Mutations in a nanobody designed against a mycobacterial serine/threonine protein kinase

Target, a serine/threonine protein kinase from Mycobacterium (possibly a single domain): MVDCDQNTNQGGPSRAVYGLFANADLLKKAFDDDVAAVQLLNCPGAGPSPDGWHHDSTPTVTAGSIACGTYKNHPNVIWTNDAKLLLCDAYGDPPALEDLHTWWTNYGG

Starting nanobody, numbered sequentially along the chain: QVQLQESGGGLVQPGGSLRLSCAASGSLSSLFSVGWYRQPPGKQREWVATITLFGRESYADSVKGRFAISRDNAKNTVYLQMNDLKPEDTAVYYCNAYSASSESWGQGTQVTVSS

The predicted pose of the binder on its target:
């Protein structure tokens, strides 16, 4: 079951894809491979990406990794949910990176 | 587990070109990523290039502009076109692929760039 394939009128991605992996090593390799094609930028309101992300309810427990940037000049947010072994890749324009990241904070993470 | 077989290595002069092939025993469409790595003499294996199921290509800085990765799903084969070869490109080249559940490596093909 995947919950990263969302499009909406509130800054949702133009395209989103996902992968479910058997273990953390494959998940990390897939995240790293996917991110390697991205021209990285800071996620809005944050430092350099990739970085860890946390659920609000467990702010000291890393829930996964997130990377923000552009791919072929389109905004791109890539993240993992480590507990679900899930990789998600959301692609924008529309929306711009700030709106795509806001969507992620409301619906992705 | 998919099996991988590299081919296309050989001896070439600096400035020359080679095309490596990585043939997969199963459908490429079941693989999230196929990559090329190389191990220069006496050094650790290093990443060269990757092509994902979605067609994203990425390259190590040392090969950008000279190497091109591509895939042919009908032939279940991934290619590495290597142009403007330099002595520092001398290495055993390995392909690597993985699905959601397993990862495989080929046995390697030797590329030697020497005048």
């Amino acid at each position: 079951m995947v919950d990263c394939d969302q499009n909406t009128n509130q800054g949702g991605p133009s395209r989103a894809v996902y992968g479910l992996f058997a273990n953390a090593d494959l998940l990390k390799k897939a995240f790293d491979d996917d991110v390697a094609a991205v021209q990285l930028l800071n996620c809005p309101g944050a430092g350099p990406s990739p970085d860890g992300w946390h659920h609000d309810s467990t702010p000291t427990v890393t829930a996964g990794s997130i990377a923000c940037g552009t791919y072929k000049n389109h905004p791109n947010v890539i993240w993992t949910n480590d507990a679900k072994l899930l990789l998600c890749d959301a692609y924008g324009d529309p929306p711009a990176l700030e709106d795509l990241h806001t969507w992620w904070t409301n619906y992705g993470g | 587990q998919v099996q991988l077989q590299e081919s296309g290595g050989g001896l070439v002069q600096p400035g020359g070109s080679l095309r490596l092939s990585c043939a997969a025993s199963g459908s490429l469409s079941s693989l999230f990523s196929v990559g090329w790595y190389r191990q220069p003499p006496g050094k650790q294996r290093e990443w060269v290039a990757t092509i994902t199921l979605f067609g994203r290509e990425s390259y190590a800085d040392s090969v950008k502009g000279r190497f091109a990765i591509s895939r042919d799903n009908a032939k279940n084969t991934v290619y590495l076109q290597m142009n403007d070869l330099k002595p520092e490109d001398t290495a055993v080249y390995y392909c690597n692929a993985y699905s959601a559940s397993s990862e495989s490596w080929g046995q390697g093909t030797q590329v030697t760039v020497s005048s």

All structures were modelled, and every effect on binding is a prediction drawn from them rather than a measurement.

Step 1 introduced R56N+S99I into the starting nanobody, the initial template. In CDR2, R56 had formed salt bridges with target D34 and D89, hydrogen-bonded to N76 and the D34 backbone, and rested against A37 and Y71. In CDR3, S99 had only grazed target F21 and L26. The pair was computed to be unfavorable and was dropped. No reliable binding geometry emerged, perhaps because asparagine lacks arginine's reach and charge.

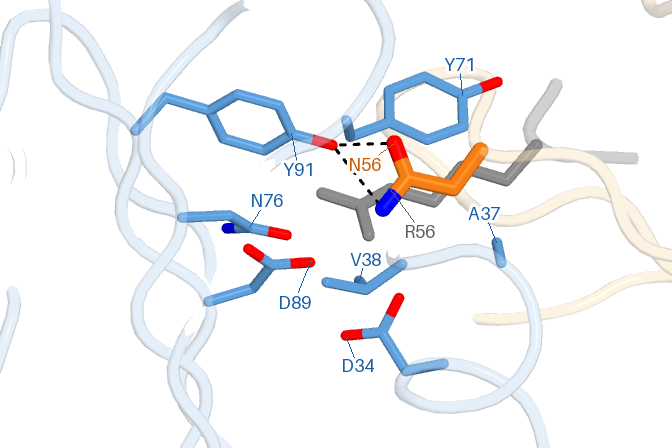
R56N near target D34, N76 and D89, with the old side chain gray, the new one orange and target residues blue. Dashes in these pictures mark polar contacts in a single prediction; only those that persist from model to model count as bonds in the text.

Step 2 tested N96R+S99P in CDR3, where N96 had lightly contacted target K29 and S99 had skimmed F21 and L26. The modelled interaction got weaker, so the template stayed. The variant could not be placed with confidence. Arginine may have been repelled by K29, or proline may have distorted the loop.

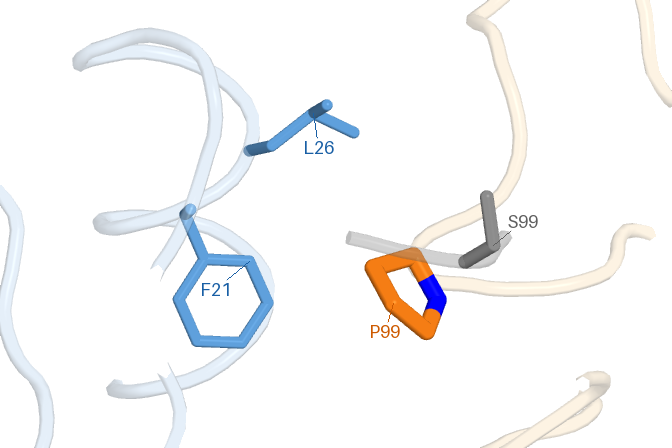
S99P, overlaid on the template's pose, near target F21 and L26.

Step 3 combined S33Q+R56F+A100F. Binder S33, in CDR1, had hydrogen-bonded to target D33, R56 had bridged D34 and D89, and A100 had made a backbone-to-backbone hydrogen bond with target A22. This set was computed to be unfavorable and was discarded. Its placement was uncertain. Phenylalanine at 56 could supply none of arginine's polar bonds, a possible but unisolated cause.

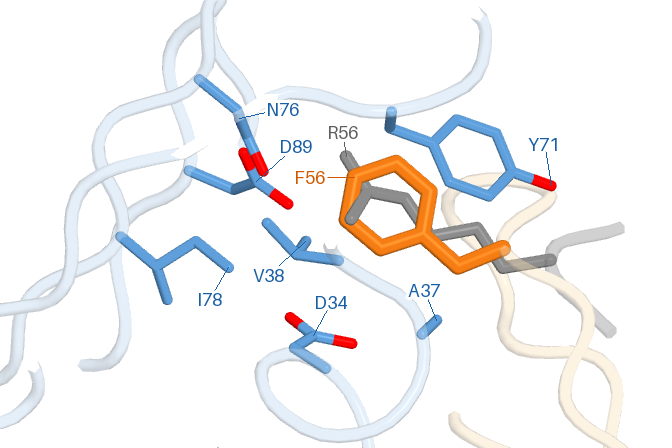
R56F among target D34, Y71, N76 and D89.

Step 4 made the single mutation S101V, at a CDR3 serine that had brushed target A22 and L26. The modelled interaction was essentially unchanged, and serine was retained. Valine packed against A22, but this small peripheral contact apparently added little.

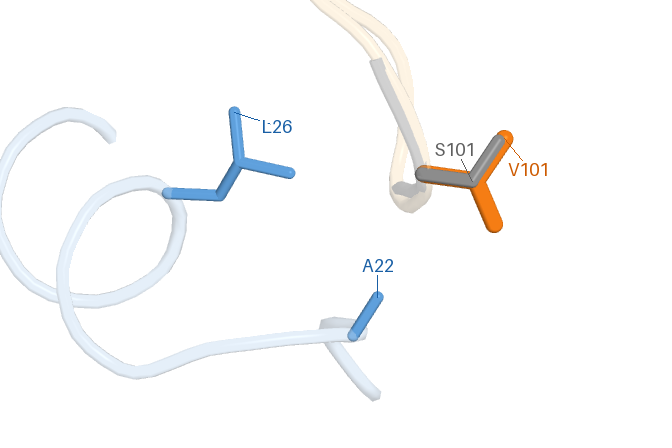
S101V beside target A22 and L26.

In step 5, F32L+F54I+Y98P replaced three aromatic residues. F32 had lain against target G19 and F21, and F54 against V17. Y98 had spanned target L26, K29, A30 and D33, hydrogen-bonding to D33 and the A30 backbone. A weaker modelled interaction ruled the variant out. No dependable complex was obtained. Losing Y98's broad contact with the target helix was a plausible cause, though the other mutations may have contributed.

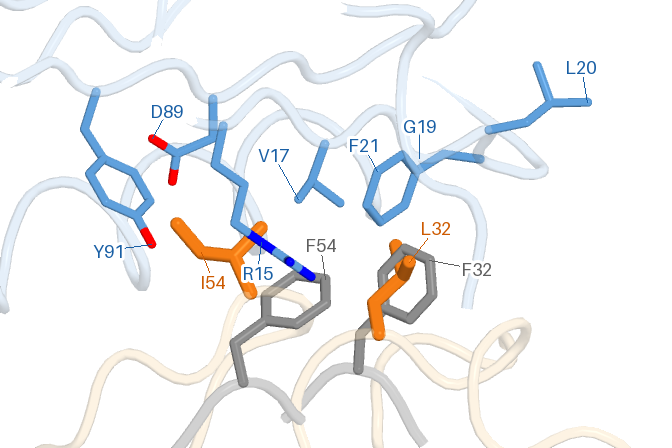
F54I and F32L near target V17, G19 and F21.

Step 6 paired R56M+S99L, changing the arginine that bridged target D34 and D89 and the serine at the edge of F21 and L26. The effect was computed to be about neutral, and neither mutation was adopted. M56 packed against target D34, A37, V38 and Y71, while L99 scarcely reached L26. Binder T52 gained packing and a hydrogen bond with D34, and Y98 lost its packing against D33. These new contacts may have offset the lost salt bridges, suggesting that a long, flexible side chain could serve at 56 even without charge.

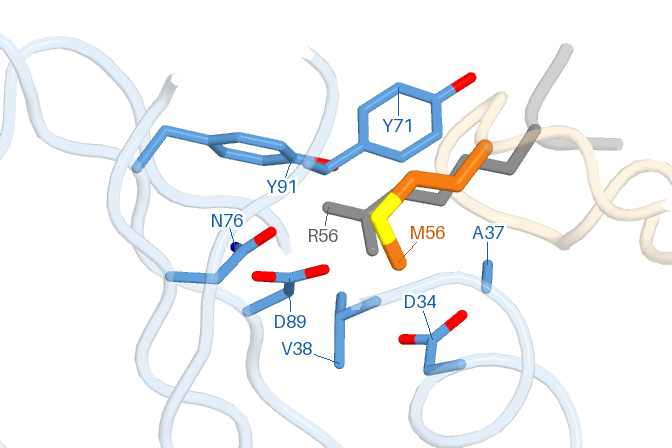
R56M among target D34, A37, V38 and Y71.

Step 7 examined S33Y alone, replacing the serine that hydrogen-bonded to target D33. The modelled interaction got stronger, and this variant became the template. Y33 contacted target M1, A30, D33 and D34 and hydrogen-bonded to D34. Binder W47 gained contact with target A36, and R56 and S58 formed hydrogen bonds to Y91 and the D33 backbone, respectively. The wider coverage evidently outweighed the loss of R56's salt bridge to D34 and of packing by F32 on F21 and Y98 on D33.

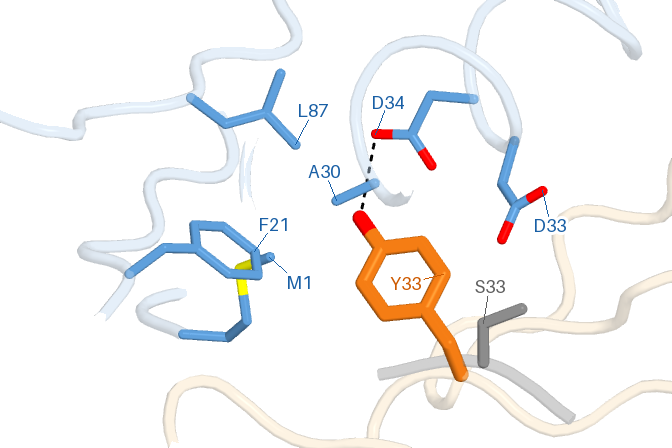
S33Y beside target M1, A30, D33 and D34.

Step 8 applied Y33L+R56S. Y33 had covered target M1, A30, D33 and D34, while R56 had packed against D34, A37 and Y71 and hydrogen-bonded to N76, Y91 and the D34 backbone. The combination was computed to be strongly unfavorable and was rejected. It yielded no trustworthy pose, possibly because leucine could not hydrogen-bond to D34 and serine was too short to fill the arginine's site.

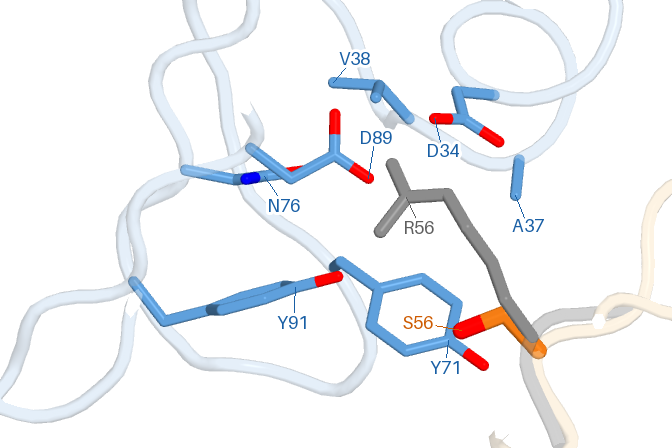
R56S, overlaid on the template's pose, near target D34, Y71, N76 and Y91.

Step 9 tried F54G+R56I in CDR2. F54 had touched target M1 and V17, and R56 had reached D34, A37, Y71, N76 and Y91. With this pair the modelled interaction got weaker, leaving the template in place. G54 made a backbone hydrogen bond to target R15, and I56 packed against Y71 and Y91. These contacts probably could not replace both the ring's packing and the arginine's hydrogen bonds.

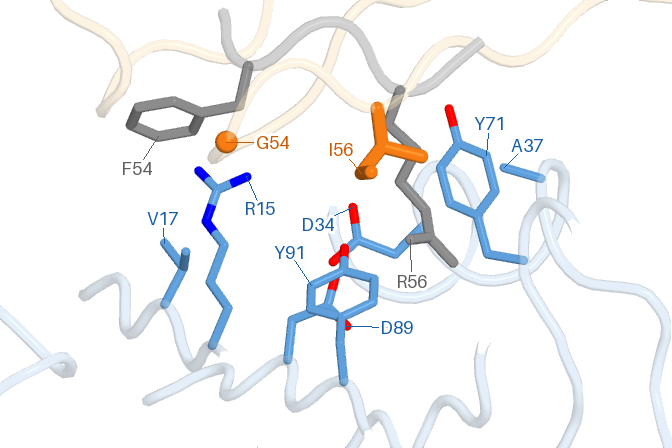
R56I and F54G near target R15, V17, Y71 and Y91.

Step 10 introduced F32E+F54K, where both phenylalanines had contacted target M1 and F54 had also touched V17. Little changed in the modelled interaction, and the template was kept. E32 found no stable partner, and K54 only skimmed V17. Binder T50 gained a hydrogen bond to target D33, while R56 stopped packing against D34. Neither ring appeared essential in this background.

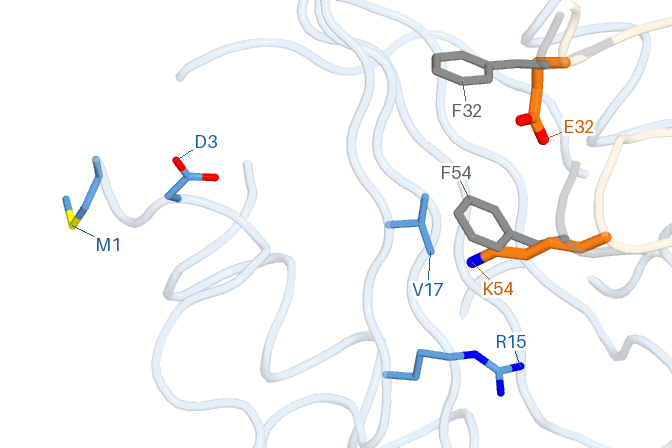
F54K and F32E near target M1 and V17.

Step 11 combined F54W+S58P. F54 had rested on target M1 and V17, and S58 had packed against A36 and A37 and hydrogen-bonded to the D33 backbone. The pair was computed to be favorable and entered the template. W54 contacted target V17 and D89, and P58 kept the contacts with both alanines. Binder E103 gained packing against target K29, whereas R56 lost its D34 contacts and its hydrogen bond to Y91. The larger indole may have covered the target's strands better, or proline may have stiffened CDR2, but their contributions were not separated.

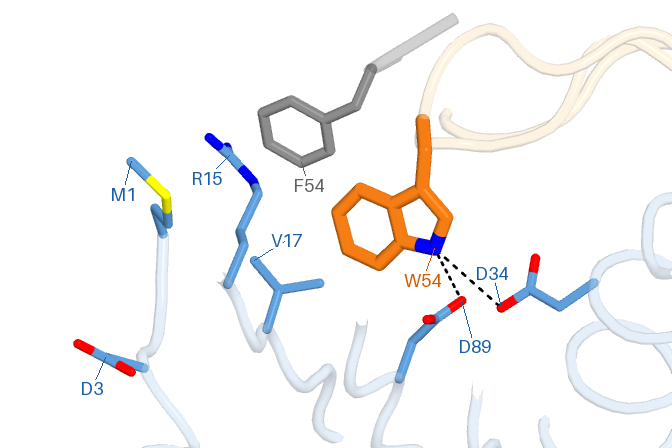
F54W near target V17, D34 and D89.

Step 12 tested T50Y+N96W+S101R. Binder T50 had packed against and hydrogen-bonded to target D33, N96 had hydrogen-bonded to K29, and S101 had grazed A22 and L26. The modelled interaction got much weaker, and all three were discarded. No convincing complex was found. Large rings at 50 and 96 may have crowded the helix carrying K29 and D33.

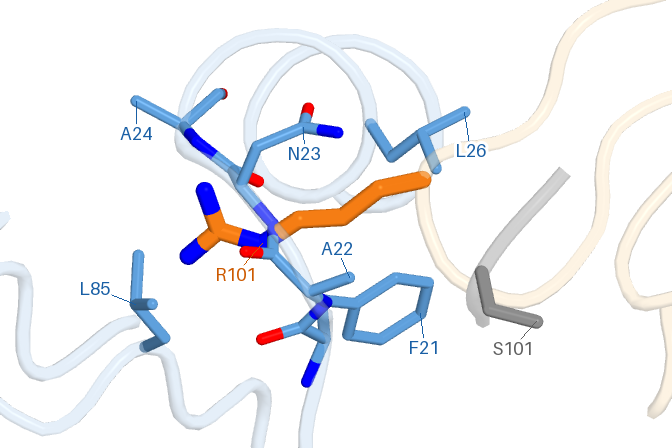
S101R, overlaid on the template's pose, near target A22 and L26.

Step 13 made T50K+W54M+A100F. T50 had engaged target D33, W54 had contacted V17 and D89, and A100 had touched F21 while bonding to the A22 backbone. The net effect was computed to be roughly neutral, so the template stood. K50 formed a salt bridge with D33, and M54 packed against target V17 and Y91. F100 covered target M1, G19, L20 and F21 and kept the backbone bond, but R56 lost its hydrogen bond to N76. Gains and losses may have cancelled. The fit of F100 suggested that it had not been the main problem in step 3.

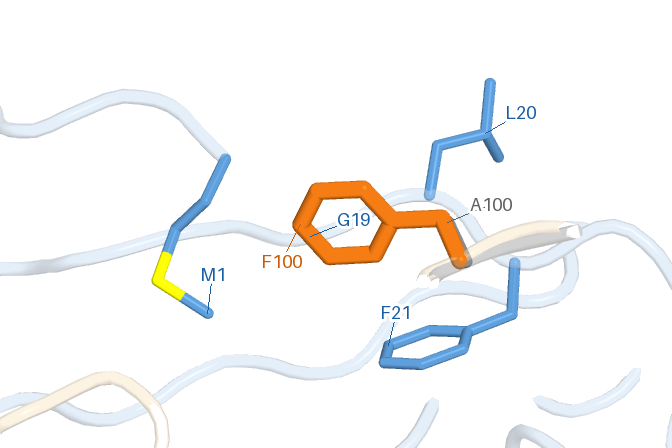
A100F beside target M1, G19, L20 and F21.

Step 14 applied P58F+S102M. P58 had sat against target A36 and A37, and S102, in CDR3, had made slight contact with L26. This pair was computed to be markedly unfavorable and was not kept. Its binding geometry remained unresolved. Phenylalanine may have been too bulky for a site that had accommodated serine and proline.

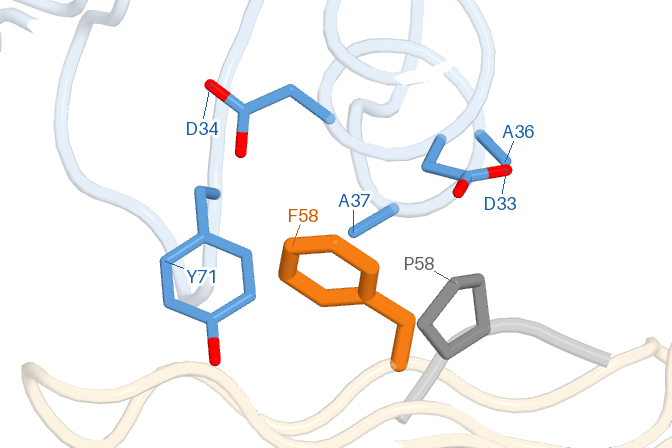
P58F near target D33, A36 and A37.

Step 15 paired A100L+S102T. A100 had touched target F21 and bonded to the A22 backbone, while S102 had brushed L26. The modelled interaction got stronger, and both mutations were carried forward. L100 preserved the backbone bond and packed against target M1 and F21, and W54 also gained contact with M1. T102 still hardly touched L26, so added hydrophobic packing by leucine was the likelier, though unproven, explanation.

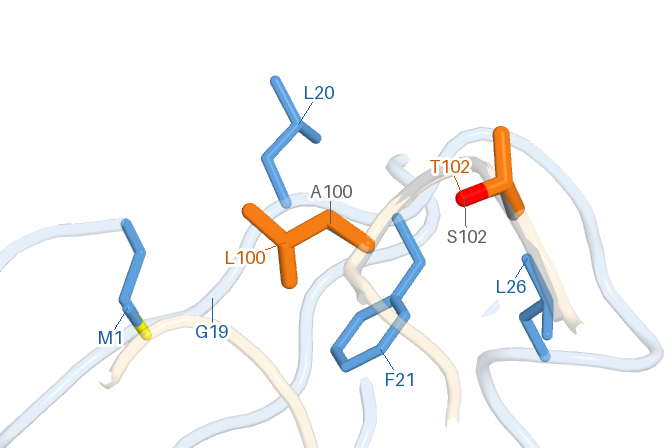
A100L and S102T near target M1, F21 and L26.

Step 16 introduced R56N+Y98N. R56 had contacted target A37 and Y71, hydrogen-bonded to N76 and formed a salt bridge with D89. Y98 had lain along target L26, K29 and A30, hydrogen-bonding to D33 and the backbones of K29 and A30. A far weaker modelled interaction left the template unchanged. The variant had no reliable placement, probably because two extensively connected residues were shortened at once.

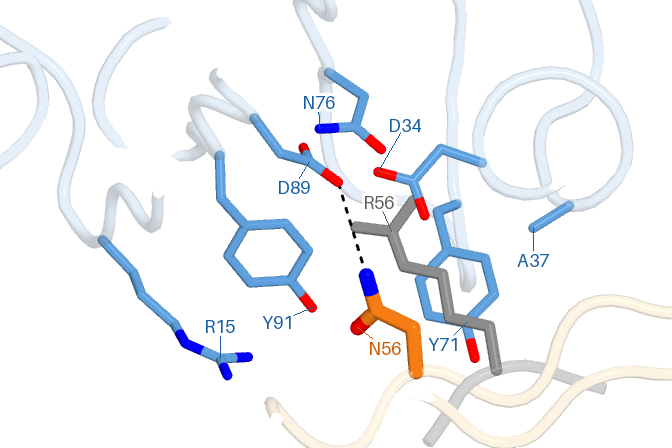
R56N among target A37, Y71, N76 and D89.

Step 17 combined Y33A+R56K+T102S. Y33 had packed against target A30, D33 and D34 and hydrogen-bonded to D34, R56 had engaged A37, Y71, N76 and D89, and T102 had grazed L26. The set was computed to be favorable and became the template. K56 kept the arginine's partners and added packing and a salt bridge with D34, while A33 and S102 only brushed D33 and L26, respectively. Binder F32 gained target F21 and A30, W54 gained Y18, and L100 lost M1. Removing the tyrosine may have freed D34 for lysine and made room for F32, though no variant isolated these effects.

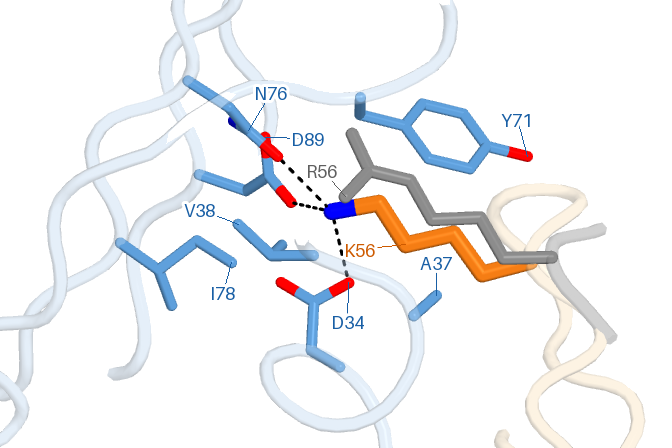
R56K among target D34, Y71, N76 and D89.

The step 17 variant was the best overall. It carried S33A+F54W+R56K+S58P+A100L relative to the start, and its modelled interaction was much stronger, with a confidently predicted interface.

Final nanobody: QVQLQESGGGLVQPGGSLRLSCAASGSLSSLFAVGWYRQPPGKQREWVATITLWGKEPYADSVKGRFAISRDNAKNTVYLQMNDLKPEDTAVYYCNAYSLSSESWGQGTQVTVSS

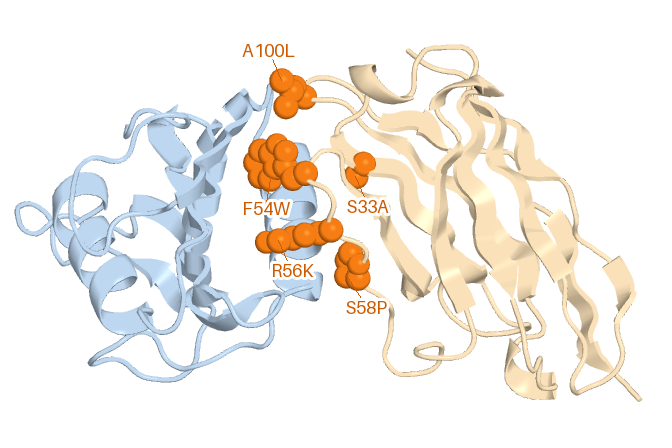
The final complex, with the target pale blue, the binder pale orange and side chains differing from the start as orange spheres.

Overall, the predictions favored a long, flexible side chain at binder position 56, with lysine bridging target D34 and D89 and hydrogen-bonding to N76 in the best design. Methionine was tolerated, whereas every variant with asparagine, serine, isoleucine or phenylalanine there was computed to be unfavorable, always alongside other mutations. The predictions also favored keeping Y98 along the target's L26–D33 helix, with binder Y37, N96 and E103 providing polar partners for target K29 and T50 resting against D33.

Around these anchors, the models favored tryptophan at 54 over target V17, Y18, L87 and D89, a compact residue such as proline at 58 against A36 and A37, and leucine at 100 against F21, with the backbone bond to A22 intact. Position 33 appeared to depend on context: tyrosine helped alongside R56, but the best design paired alanine with K56 and placed F32 against target F21 and A30. Positions 99, 101 and 102 offered little contact. The predictions argued against replacing Y98, shortening residue 56 or putting bulky rings at 50, 58 and 96, although this evidence came from combined mutations.